Mutating a minibinder against an Alteromonadales response regulator

The target is a response regulator transcription factor from Alteromonadales, possibly a single domain of it: MESTKNINNSLSSREAEIISLLSKGLSNKEIAKTLYLSVHTVITHTRNIYKKLNVNSRAEAAYEHLTRQTK

The starting minibinder is: SKEALEKAKKAVEEFLNIPKGQYIQTLAEGDDWIIRIVDKKTKKILSEDIFSDDQLDYIFNELEGKFTFEDKKDENGNSLILAKPNQ

A model of the two together, with the target as the first chain:
């Protein structure tokens, strides 16, 4: 219970949109354009996503997100 | 990669120590980013290097709270981000 928190419940709806686009291979610039956000804002959200997924890079975040959806 | 992370770490240490009157300018370069240290008075580019999206994410995360960020567009509509040291 203490070690098995559901990370998907902690993503905000904006964070969920960002990780979905990130997993499709969109860059920070492309995500910002798609969601009508500044690039700095996208990077800030991405930082929070990395923390919630316990990863340290874009590639790790994309892999973690995709593997959690398919299992 | 380890080399890519090391380059980003060195850049952060340099950026955190820029003296008074300098700021950081970040420009879109395809899927990458050019990051410059610029002198505020003269507008001279004092240093410039290219970084990936992953490196930019790391760099901006390390600067957060210590710099004030201002997102703009250049003359061609491309992303331009200024980062100025907080007081």
């Amino acid at each position: 219970m203490e070690s098995t928190k559901n990370i998907n419940n902690s993503l905000s709806s904006r964070e969920a949109e960002i990780i979905s686009l990130l997993s499709k291979g969109l860059s920070n610039k492309e995500i910002a354009k798609t969601l009508y956000l500044s690039v700095h804002t996208v990077i800030t959200h991405t930082r929070n996503i990395y923390k919630k997924l316990n990863v340290n890079s874009r590639a790790e975040a994309a892999y973690e997100h995709l593997t959690r959806q398919t299992k | 990669s380890k080399e890519a992370l090391e380059k980003a770490k060195k850049a952060v240490e340099e950026f955190l120590n820029i003296p008074k009157g300098q700021y950081i300018q970040t420009l879109a370069e395809g899927d990458d980013w050019i990051i410059r240290i610029v002198d505020k008075k003269t507008k001279k580019i004092l240093s410039e290097d290219i970084f990936s999206d992953d490196q930019l994410d790391y760099i901006f995360n390390e600067l957060e709270g210590k710099f004030t960020f201002e997102d703009k567009k250049d003359e061609n509509g491309n992303s331009l981000i200024l980062a100025k040291p907080n007081q």

All structures here are models, so read every effect on binding as a prediction, not a measurement.

Would ordering D53→H give you a better binder than the starting design?

Prediction: No, a worse one. D53, in the binder's second helix, hydrogen-bonds to the side chain and backbone of target N28 and forms a salt bridge with target R58. Histidine lacks the negative charge, which may matter, but the mutant has no reliable pose to inspect. The starting design remains the parent sequence, the best so far.

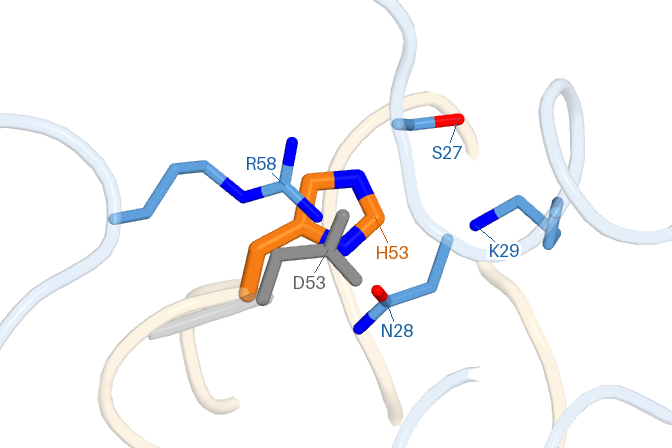
D53→H overlaid on the parent's pose near target N28 and R58, with the old side chain gray, the new one orange and target residues blue. Each close-up shows one of several predicted models, with close polar atoms joined by dashes; the text counts only contacts that most of the models share.

Is the interaction likely to be reinforced by D31→S, D53→L and D57→W together?

Prediction: No, likely undermined severely. Binder loop residue D31 only grazes target K29, but D57, a helical turn from D53, hydrogen-bonds to target N28 and Y50. Two hydrophobic replacements probably suit this polar patch poorly, though no dependable pose emerges.

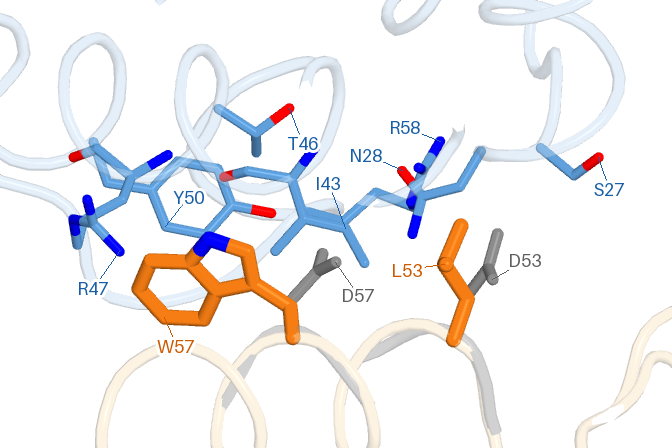
D57→W and D53→L overlaid on the parent's pose near target N28, Y50 and R58.

Is binding diminished in the D53→E mutant?

Prediction: Yes, diminished. Glutamate keeps the charge but reaches one carbon farther. The model cannot place this mutant with confidence, which suggests that the fit against target N28 needs aspartate's short length.

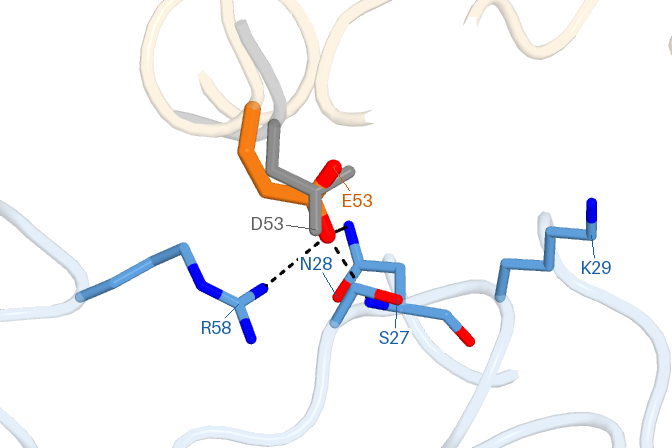
D53→E near target N28 and R58.

Hypothetically, would A28→L make this binder worse or better?

Prediction: Worse. A28, on the binder's first strand, rests against target K29. Leucine may be too bulky for that spot, although its contacts remain uncertain.

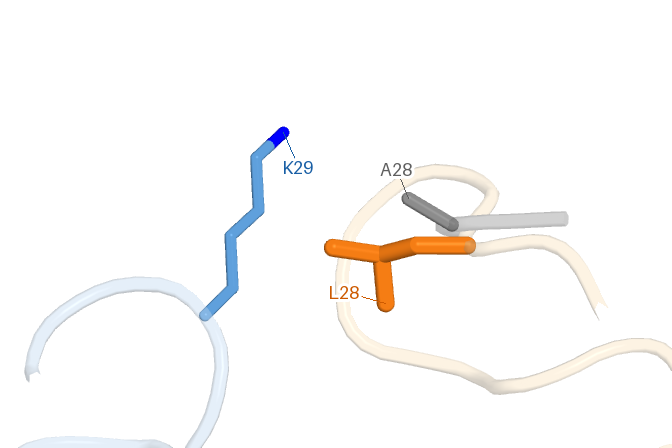
A28→L beside target K29.

If you tried A28→P, G30→E and L63→A, what would you anticipate for binding?

Prediction: A decline. Besides the A28 contact, the parent has a backbone hydrogen bond from loop residue G30 to target K29, while helical L63 makes no lasting target contact. Adding proline and removing glycine could distort this strand and loop, but no clear pose shows it.

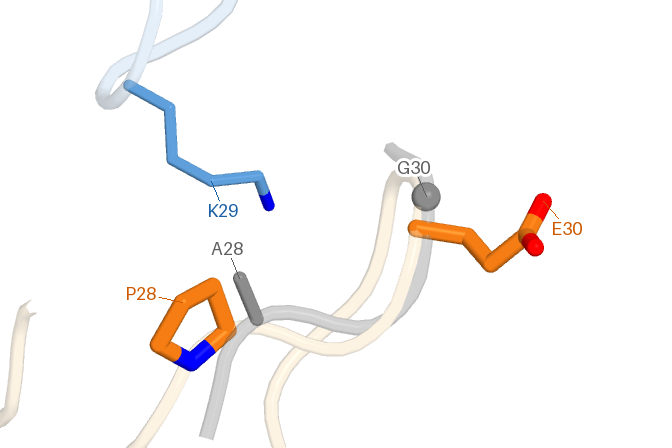
A28→P and G30→E beside target K29.

Would ordering D53→A, L56→Y and F60→A together give you a better binder?

Prediction: No, a worse one. L56 and F60, on the binder's second helix, both lie against hydrophobic target I43. The mutant enlarges one, truncates the other and removes the polar group of D53. Any of these could explain its failure to settle on the target.

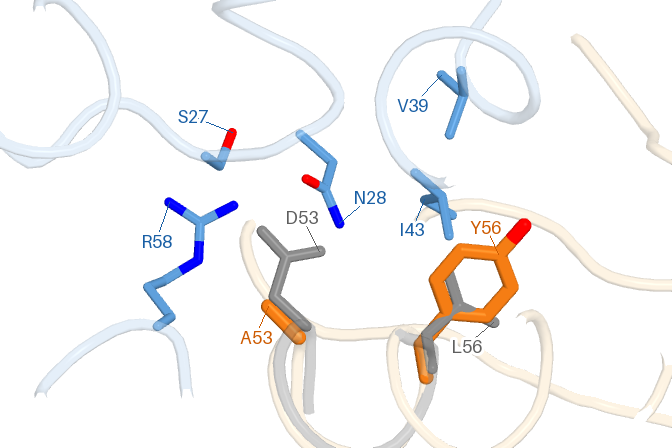
D53→A and L56→Y overlaid on the parent's pose near target N28 and I43.

Is the interaction likely to be reinforced by D53→Y?

Prediction: No, likely undermined, with no trustworthy pose. Tyrosine puts a large neutral ring beside target N28. As with histidine and glutamate, the binder seems to miss a side chain that is both short and acidic.

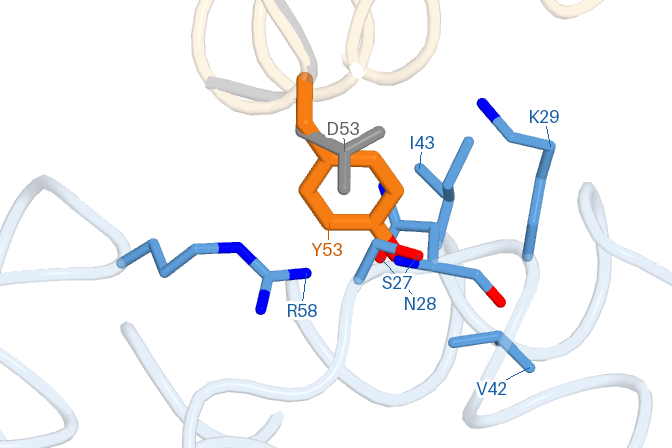
D53→Y overlaid on the parent's pose near target N28 and R58.

Is binding diminished in the L56→F mutant?

Prediction: Yes, diminished. Phenylalanine is still hydrophobic, yet the model no longer finds a convincing complex. A rigid ring may fit against target I43 less well than leucine does.

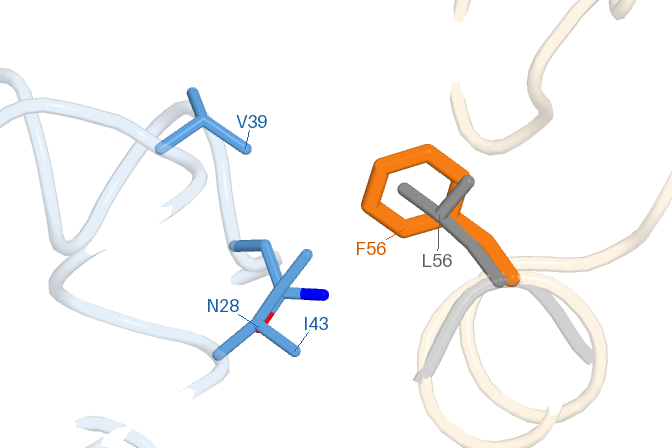
L56→F overlaid on the parent's pose near target V39 and I43.

Hypothetically, would T26→V, E29→K and S79→P make this binder worse or better?

Prediction: Much better. On the binder's fifth strand, S79 only brushes target V39, whereas proline sits against both V39 and K29 of the target. On the first strand, position 26 makes no lasting target contact and position 29 merely grazes target K29, before and after. Proline's nonpolar ring is the visible gain, but the other mutations might help indirectly, and none is tested alone. All three enter the parent sequence.

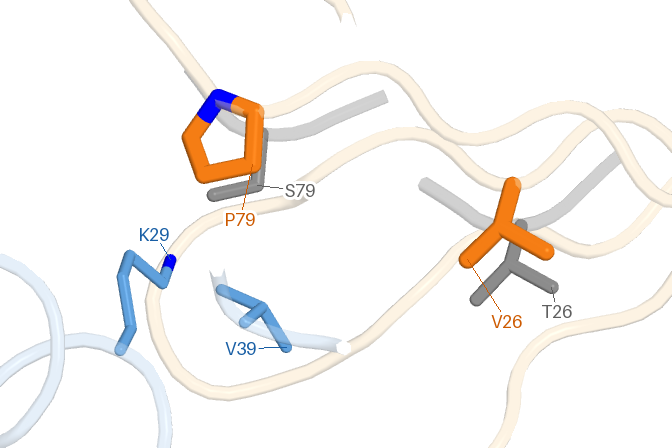
S79→P and T26→V, shown with target K29 and V39.

If you tried D57→Q in this new parent, what would you anticipate?

Prediction: An improvement. Here binder D57 hydrogen-bonds to target N28. Glutamine keeps that bond, adds one to the backbone of target I43, and nestles against I43 and T46. Its longer reach and ability to donate hydrogen bonds probably outweigh the loss of the bond from binder D53 to the side chain of target N28. Q57 joins the parent sequence.

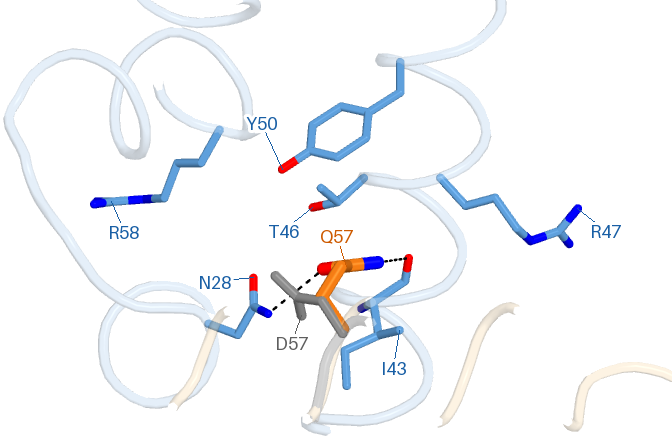
D57→Q among target N28, I43 and T46.

Would ordering D71→Y give you a better binder than you have now?

Prediction: No, a far worse one. D71, on the binder's fourth strand, hydrogen-bonds to target S38 and the backbone of H40. A small carboxylate suits such a site at the start of a target helix, and tyrosine probably cannot substitute. The mutant yields no reliable pose.

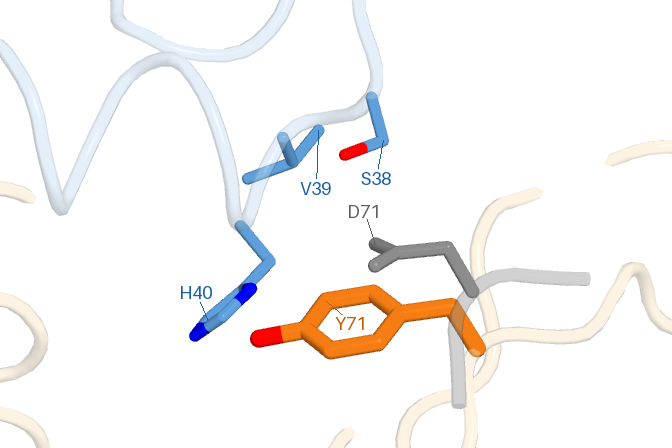
D71→Y near target S38, V39 and H40.

Is the interaction likely to be reinforced by Q57→S, F60→M and N61→E?

Prediction: No, likely undermined severely. Serine loses glutamine's hydrogen bonds and hardly reaches target I43. Methionine keeps the contacts of F60 with target H40 and I43, while glutamate stays against target R47 and gains a salt bridge to K51. Elsewhere, binder D71 shifts from the backbone of target H40 to its side chain, and binder I81 leaves target V39. Losing Q57 is a plausible cause, though not an isolated one.

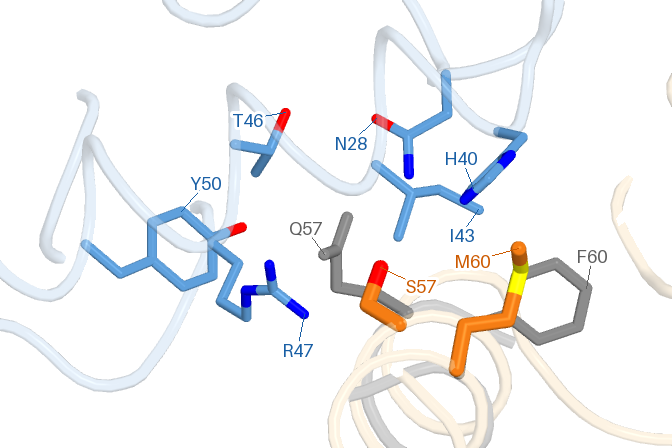
Q57→S and F60→M near target N28, H40 and I43.

Is binding diminished in the mutant combining D54→G, E64→R and P79→V?

Prediction: Yes, greatly diminished. In the parent, helical D54 only skims target R58, loop residue E64 lies against target R47, and P79 meets target V39. Glycine may loosen the helix, arginine may repel R47, and valine may not replace proline's shape. Without a credible pose, these remain guesses.

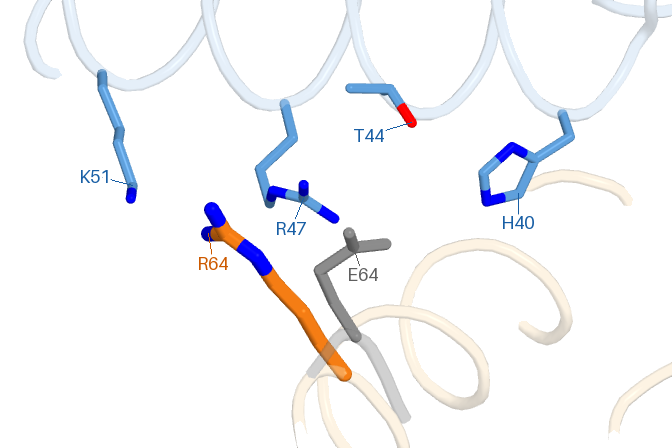
E64→R near target R47 and K51.

Hypothetically, would K29→G, D54→H and N61→M make this binder worse or better?

Prediction: Much worse, with no settled pose. Binder K29 and D54 scarcely touch the target, and N61 rests against target R47. These modest contacts do not readily explain so large a loss.

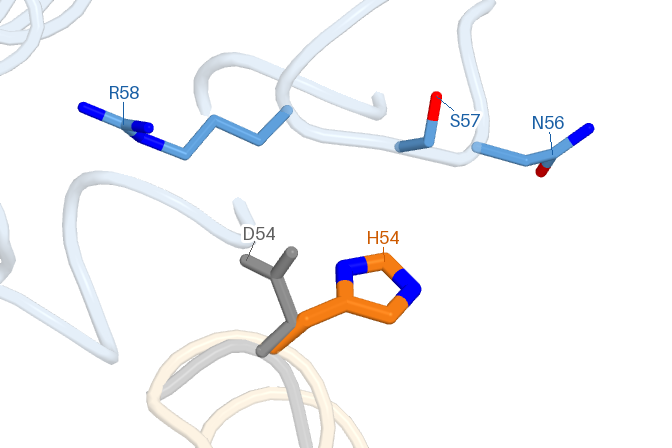
D54→H overlaid on the parent's pose near target S57 and R58.

If you tried W33→F, what would you anticipate?

Prediction: A decline. On the binder's second strand, either ring contacts target K29 and V39. With phenylalanine, however, binder P79 and I81 lose target V39, and D71 loses its bond to the backbone of target H40. New hydrogen bonds from binder D53 to target N28 and K29, and from N61 to target R47, apparently do not compensate. The larger tryptophan may hold the surrounding cluster together.

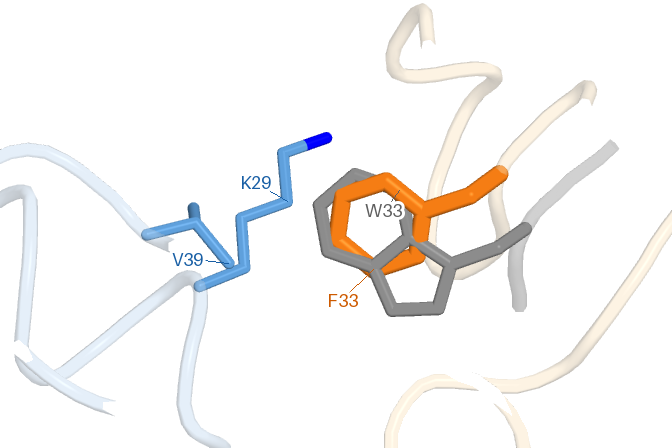
W33→F beside target K29 and V39.

Would ordering D53→S, Q57→V and F69→T give you a better binder?

Prediction: No, a far worse one. In the parent, D53 touches target S27 and bonds to the backbone of N28, Q57 links target N28 and I43, and F69 on the fourth strand lies against target H40. Valine cannot make glutamine's hydrogen bonds and threonine has no ring, so several supports probably go at once. The mutant's placement is uncertain.

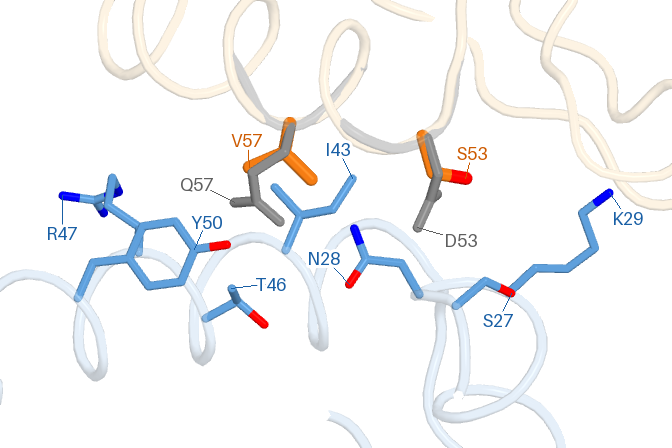
Q57→V and D53→S overlaid on the parent's pose near target S27, N28 and I43.

Is the interaction likely to be reinforced by E64→K, D71→E and P79→W?

Prediction: No, likely undermined severely, and the binder docks differently. Position 64 loses target R47. Position 71 leaves target S38, instead bonding to the H40 side chain and touching I43. Position 79 moves from target V39 to R47 and N48, with a backbone hydrogen bond to the latter. These new contacts belong to another pose and seem a poor trade.

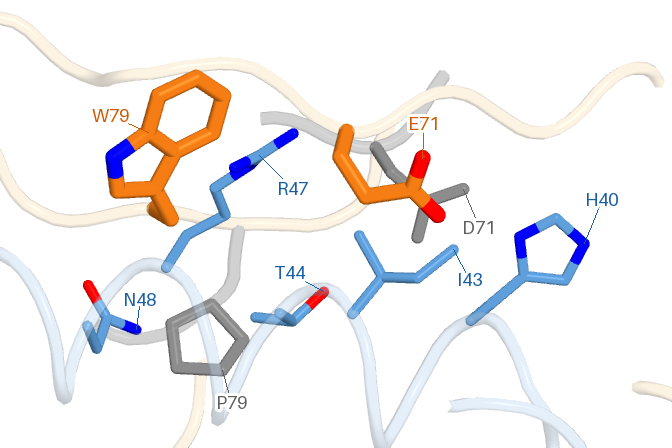
D71→E and P79→W near target H40, R47 and N48, with the old binder overlaid on the new pose.

Is binding diminished in the mutant combining Q57→D, F60→L and D71→Y?

Prediction: Yes, greatly diminished, and no convincing pose remains. Q57→D reverses an earlier gain, and D71→Y is already very costly alone. Leucine may cover target H40 and I43 less well than F60, but its effect cannot be separated.

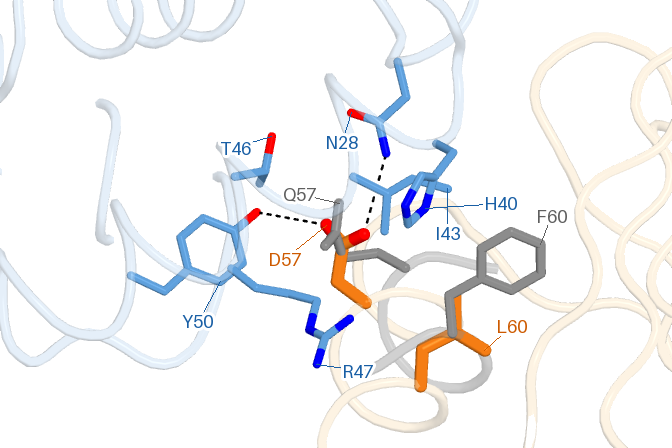
Q57→D and F60→L near target N28, H40 and I43.

The best design overall carries T26→V, E29→K, D57→Q and S79→P. It has a confidently modelled interface and is predicted to bind far better than the start: SKEALEKAKKAVEEFLNIPKGQYIQVLAKGDDWIIRIVDKKTKKILSEDIFSDDQLQYIFNELEGKFTFEDKKDENGNPLILAKPNQ

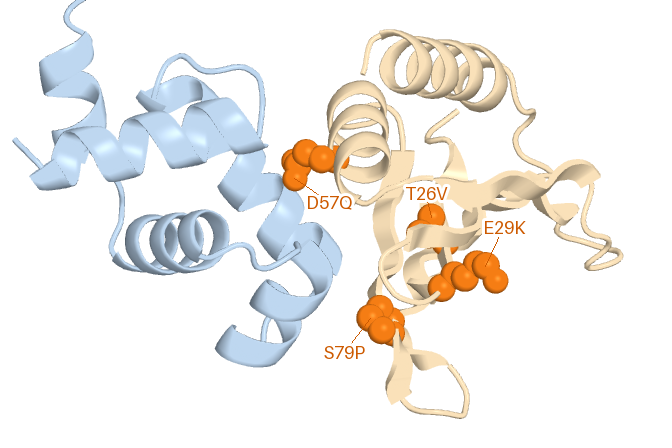
The final complex, with the target pale blue, the binder pale orange and side chains that differ from the start as orange spheres.

The predictions favor a binder that pairs close nonpolar packing with well-placed polar groups. Around target K29 and V39, they favor a small A28, a large W33, and P79 beside I81, with the G30 backbone bonding to K29. Proline's benefit is inferred, since it arrives with V26 and K29 in the binder. Target I43 and H40 are covered by binder L56, F60 and F69, while N61 and E64 lie against target R47.

The favored polar anchors are a short aspartate at binder position 53 for the backbone of target N28, glutamine at 57 to link target N28 with the I43 backbone, and aspartate at 71 for target S38 and the H40 backbone. The models argue against extra bulk at binder positions 28, 53, 56 and 71, and against a smaller ring at 33. Even conservative swaps such as D53→E and L56→F are predicted to weaken binding, so size and shape appear to matter here alongside charge and hydrophobicity.